# Reviewing an antibody interface with a DUF2000 protein

The target was a bacterial DUF2000 domain-containing protein, and the binder was an antibody Fv with a heavy chain (HC) and a light chain (LC).

Target sequence: MSFKPVLILSADLPLGLKTNFAAVLGMSLGQLRSDLIGAETRTGDGVALAGITRVALPVLGAPAADLPAFFAAAGDLPVRLAYMRAAFEAKDYDDYAARIAAAPLDGHAPQAILLGGPRKAVDRICGRLPLLR

Starting Fv: VH: QITLKESGPTLVKPTQTLTLTCTFSGFSLSTEGVSVSWIRQPPGKALEWLASIDDEDDKDNNPSLKSRLTVTKDTSKNQVVLTMTNMDPVDTATYYCARMAKGHVDDEFSYIWGQGTLVTVSS VL: DIQMTQSPSSLSTSVGDRVTITCRASQDVYFNLAWYQQKPGKAPKLLIYAASYLKSGVASRFSGSGSGTDFTFTISSLQPEDVATYFCQQDFNTPYTFGQGTKLEIK

The site combined a basic stretch (Arg119, Lys120, Arg124 and Arg128) and nearby Lys4 with less polar surfaces around Pro63, Phe70 and Pro130. Numbering is sequential along each chain; binder residues carry HC or LC, and unprefixed residues belong to the target. All structures were modeled, and every verdict on binding is a prediction from those models, not a measurement.

## The heavy-chain loops and the basic surface

HC K102D/D107G was predicted to be beneficial. HC Lys102, in CDR-H3, had only grazed Arg119, Asp123, Gly127 and Arg128. Aspartate formed a salt bridge with Arg128 and rested against Gly127, despite the like charge of Asp123 nearby. HC Asp107 had lacked a steady contact, whereas glycine made a backbone hydrogen bond with Leu131. Charge matching and backbone freedom may both have helped, but the pose also shifted, so neither mutation could be credited alone. Both entered the parent sequence.

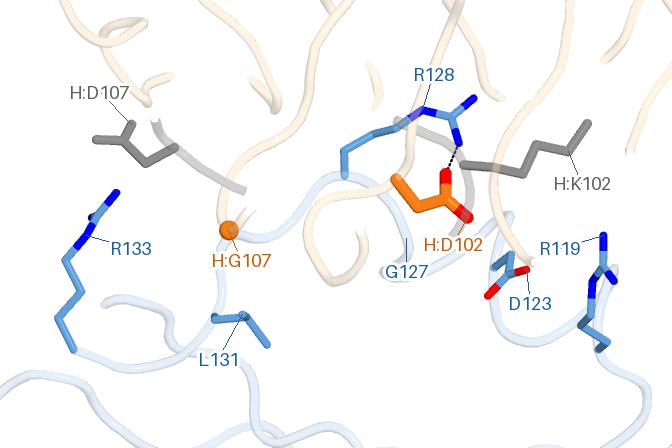
HC K102D/D107G near Arg119, Asp123, Gly127, Arg128 and Leu131, with old side chains gray, new ones orange and target residues blue. In every panel, a dashed line is a polar contact in that particular model; the text counts only contacts that most of the models share.

HC H104E was expected to enhance affinity. Histidine had hydrogen-bonded to Lys4 and touched Pro58. Glutamate made a salt bridge with Lys4, which apparently outweighed its proximity to Asp123. Elsewhere, HC Glu56 gained a salt bridge to Lys120, while HC Glu32 lost those to Lys4 and Arg119. The mutation was kept.

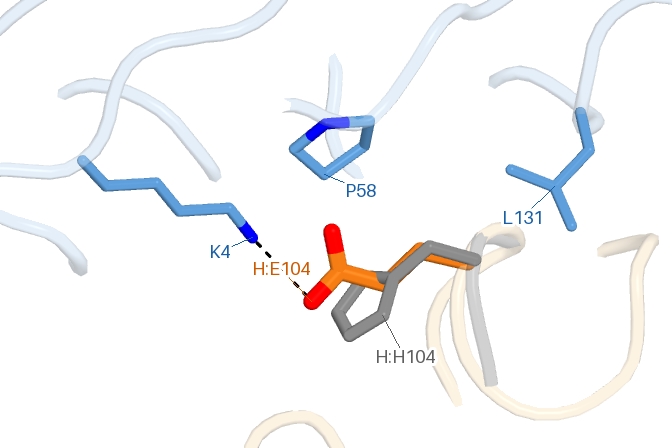
HC H104E beside Lys4, Pro58 and Leu131.

In CDR-H2, HC D58W was predicted to be deleterious. A salt bridge with Lys120 gave way to packing against that lysine, and HC Glu56 lost its own bridge to it. Although HC Asp54 paired with Arg119, bulk seemed a poor substitute for charge here, and the aspartate stayed.

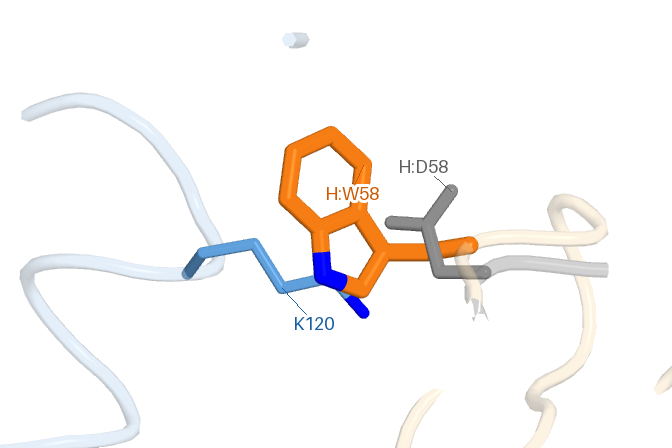
HC D58W beside Lys120.

## Around Arg128

For LC Y49D/S52T/D91S, the prediction was strongly deleterious. LC Asp91, in CDR-L3, had held Arg128 through a salt bridge, packing and a backbone hydrogen bond; serine offered only hydrogen bonding. LC Asp49 lay against Arg128, which the framework tyrosine had merely brushed, and LC Thr52 remained peripheral. LC Tyr53 also lost contact with Gly61, Ala62 and Pro63. The missing salt bridge was a plausible cause, though not isolated, and the design was dropped.

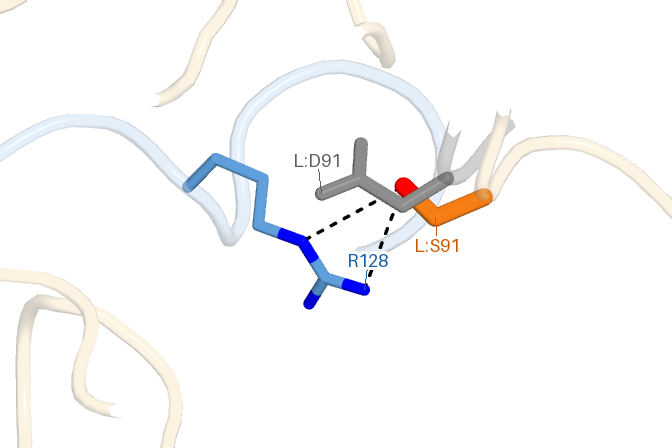
LC D91S beside Arg128.

HC G103S/E104N with LC N93S was expected to reduce affinity sharply. HC Ser103 kept glycine's backbone bond to Gly127 and added hydrogen bonds to the Gly127 and Leu129 backbone. However, HC Asn104 gave up the Lys4 salt bridge, and LC Ser93 lost asparagine's hydrogen bond to Arg124. These losses probably outweighed the gains, and the parent sequence stood.

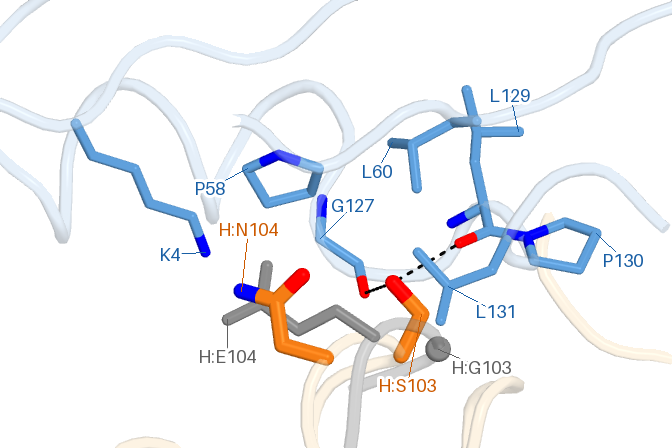
HC G103S/E104N near Lys4, Gly127, Leu129 and Leu131.

Combining HC E56R with LC Y49H/Y53G was predicted to be strongly deleterious. The design could not be placed reliably on the target and was discarded. In the parent sequence, HC Glu56 had paired with Arg119 and Lys120, where arginine would probably be repelled. Glycine removed the LC Tyr53 ring that had covered Pro63 and Pro130, while LC Tyr49 had made little contact.

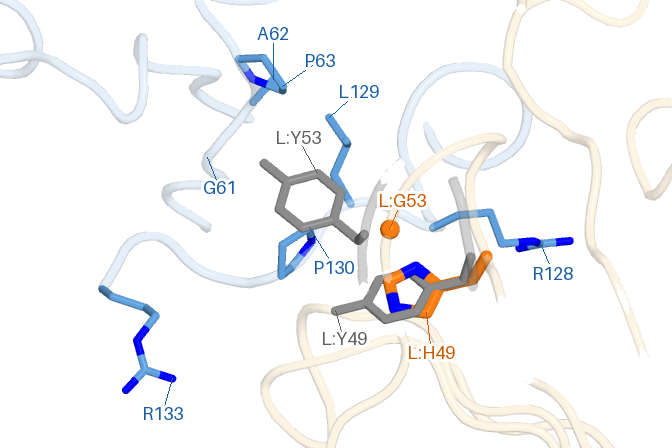
LC Y49H/Y53G with Gly61, Ala62, Pro63, Arg128 and Pro130.

HC F109Q, in CDR-H3, was expected to reduce affinity greatly. Phenylalanine had lain against Arg128, and with glutamine the model found no dependable binding orientation. An aromatic face can support arginine's flat, charged group in a way an amide cannot, which may explain the result. Phenylalanine was retained.

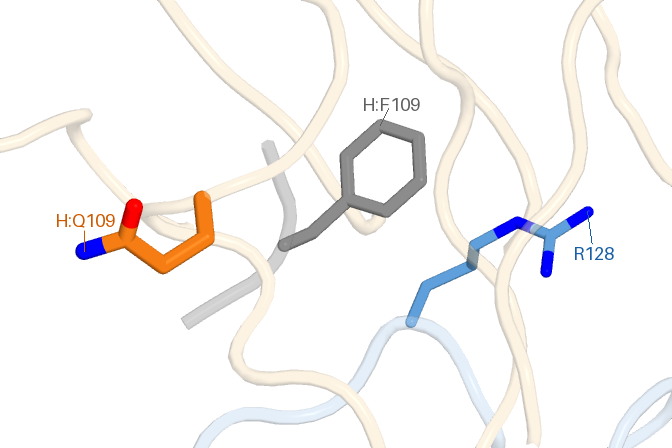
HC F109Q beside Arg128, with the variant laid onto the earlier design's pose.

## The light-chain contacts

LC F31M/Y53M was predicted to be neutral and was not adopted. In CDR-L1, LC Met31 covered Asp66, Ala69 and Phe70 as phenylalanine had. In CDR-L2, LC Met53 still touched Pro63 and Pro130 but lacked tyrosine's hydrogen bonds to the Gly61 and Ala62 backbone. LC Ser52 gained a hydrogen bond to Asp66, and LC Asp91 kept only its salt bridge to Arg128. Preserving nonpolar packing seemed sufficient in this combination.

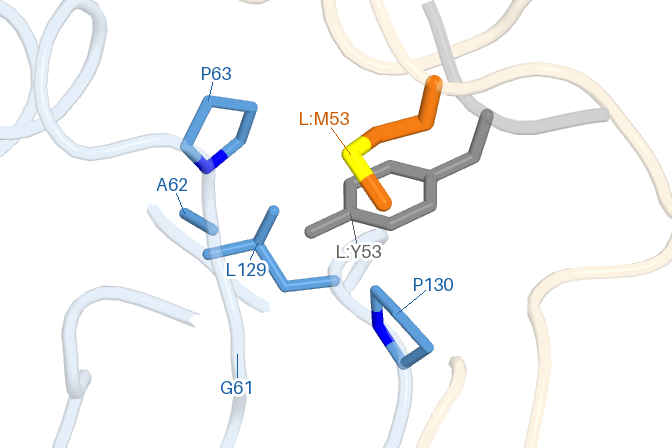
LC Y53M near Gly61, Ala62, Pro63 and Pro130.

With LC Y53K, a large reduction in affinity was expected. Lysine reached Pro130 but lost Pro63 and the backbone hydrogen bonds, and LC Ala50 left Arg128. Since the methionine design had tolerated losing those bonds, poorer packing or a charge on this nonpolar patch was the likelier explanation. The mutation was rejected.

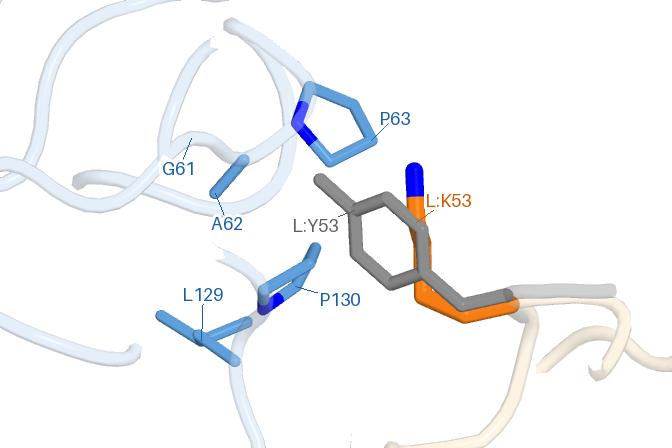
LC Y53K near Gly61, Ala62, Pro63 and Pro130.

LC D91Y was predicted to be strongly deleterious. Tyrosine still touched Arg128, but without the salt bridge or backbone hydrogen bond, and LC Asn32 lost its bond to the Arg124 backbone. Together with the earlier serine design, this suggested a need for a compact acid, and aspartate remained.

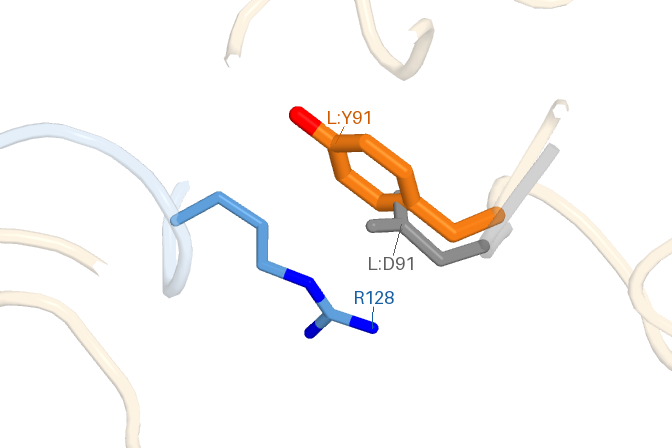
LC D91Y beside Arg128.

## The nonpolar patches and their charged neighbors

HC D60Y with LC Y30L/Y53W was expected to enhance affinity. HC Tyr60 hydrogen-bonded to Lys120, where aspartate had made no lasting contact. LC Leu30 reached Phe70 and Ile125 as well as Ala73, tyrosine's partner. LC Trp53 traded hydrogen bonds for broader packing across Ala11, Gly61, Ala62, Pro63 and Pro130. Fuller nonpolar coverage probably contributed, though no mutation was tested alone. All three joined the parent sequence.

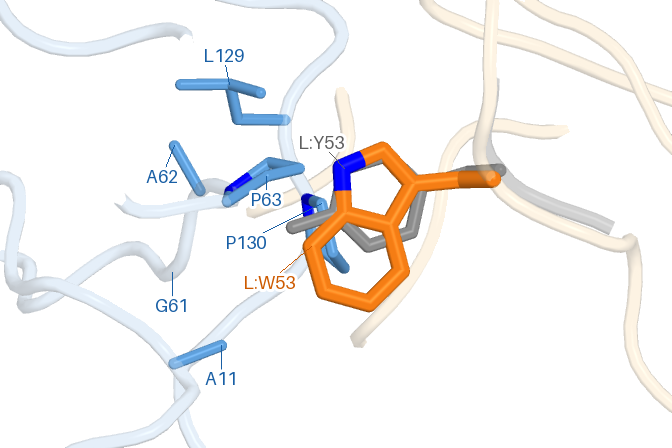
LC Y53W near Ala11, Gly61, Ala62, Pro63 and Pro130.

For HC D102G with LC L30K/W53Y, affinity was expected to fall steeply. HC Gly102 lost the Arg128 salt bridge, LC Lys30 kept only Ala73, and LC Tyr53 touched Pro63, Leu129 and Pro130 without tryptophan's wider reach. Charge pairing and packing were lost together, so their effects could not be separated. The design was set aside.

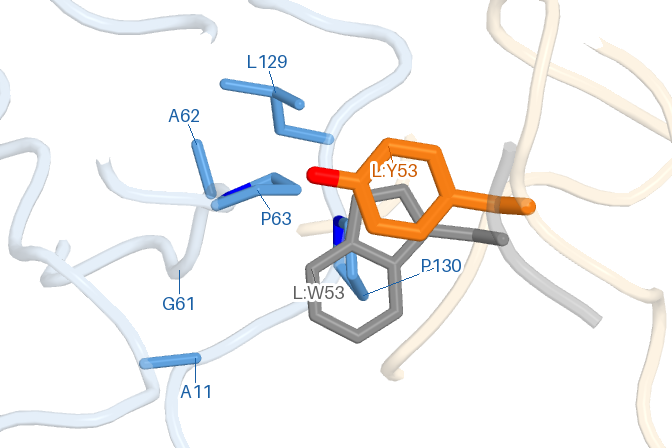
LC W53Y near Ala11, Pro63, Leu129 and Pro130.

HC E32N/Y60W with LC L30M was predicted to be deleterious. HC Asn32, in CDR-H1, rested against Arg119 as glutamate had. HC Trp60 lost the hydrogen bond to Lys120, and LC Met30 kept Phe70 and Ala73 but missed Ile125. Either loss, or the removal of an acid near the basic stretch, could have mattered. None was carried forward.

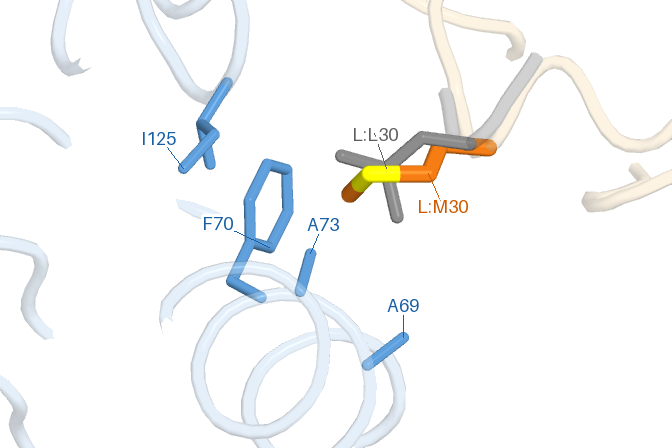
LC L30M near Ala69, Phe70, Ala73 and Ile125.

## CDR-H3 and Lys4

HC E104N/G107D was expected to reduce affinity. HC Asn104 replaced the Lys4 salt bridge with a hydrogen bond and also bonded to the backbone of Cys126, Gly127 and Leu129. HC Asp107 lost glycine's bond to Leu131, and HC Phe109 came away from Arg128. The new polar contacts, including a bridge from HC Asp106 to Arg133, apparently did not compensate, and the parent sequence was unchanged.

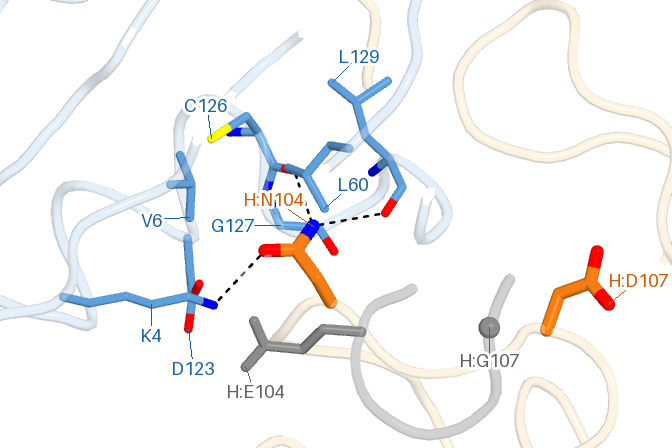
HC E104N/G107D with Lys4, Leu60, Cys126, Gly127 and Leu129.

Pairing HC E104D with LC L30S was predicted to be deleterious. The shorter acid preserved the Lys4 salt bridge and Pro58 contact, whereas serine lost leucine's hold on Phe70, Ala73 and Ile125. The contacts therefore pointed toward the LC mutation without isolating it. Neither was kept.

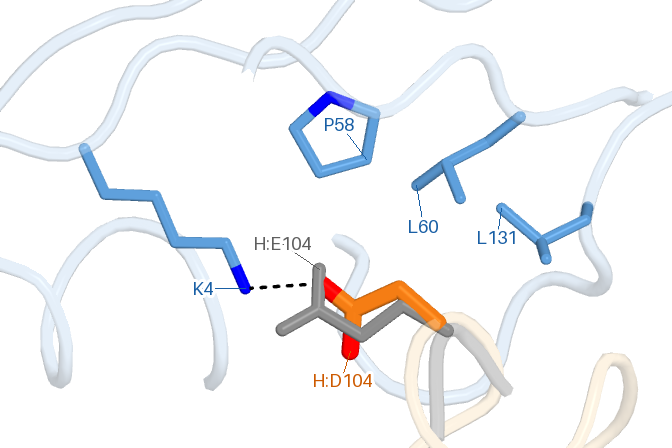
HC E104D beside Lys4, Pro58, Leu60 and Leu131.

## The interface as a whole

The best design carried HC D60Y/K102D/H104E/D107G and LC Y30L/Y53W. Its interface was modeled with confidence, and it was predicted to bind far better than the starting Fv.

Final Fv: VH: QITLKESGPTLVKPTQTLTLTCTFSGFSLSTEGVSVSWIRQPPGKALEWLASIDDEDDKYNNPSLKSRLTVTKDTSKNQVVLTMTNMDPVDTATYYCARMADGEVDGEFSYIWGQGTLVTVSS VL: DIQMTQSPSSLSTSVGDRVTITCRASQDVLFNLAWYQQKPGKAPKLLIYAASWLKSGVASRFSGSGSGTDFTFTISSLQPEDVATYFCQQDFNTPYTFGQGTKLEIK

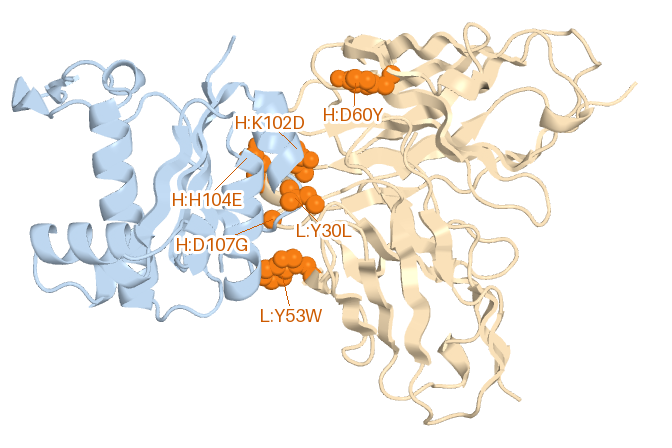
The final complex, with the target pale blue, the binder pale orange and side chains that differ from the start as orange spheres.

The predictions favored surrounding Arg128 with acids at LC 91 and HC 102 and an aromatic ring at HC 109. They also favored an acid at HC 104 for Lys4, and an acidic CDR-H2, including HC Glu56 and HC Asp58, facing Arg119 and Lys120. Evidence from combined mutations supported glycine at HC 107 for backbone pairing with Leu131, tyrosine at HC 60 for Lys120, leucine at LC 30 against Phe70 and Ile125, and a broad nonpolar side chain at LC 53 over Pro63 and Pro130.

They disfavored exchanging salt-bridging acids for bulky or neutral residues, making HC 109 polar, and placing lysine or very small residues on the nonpolar patches. Extra hydrogen bonds did not rescue designs that gave up the Lys4 salt bridge along with other established contacts.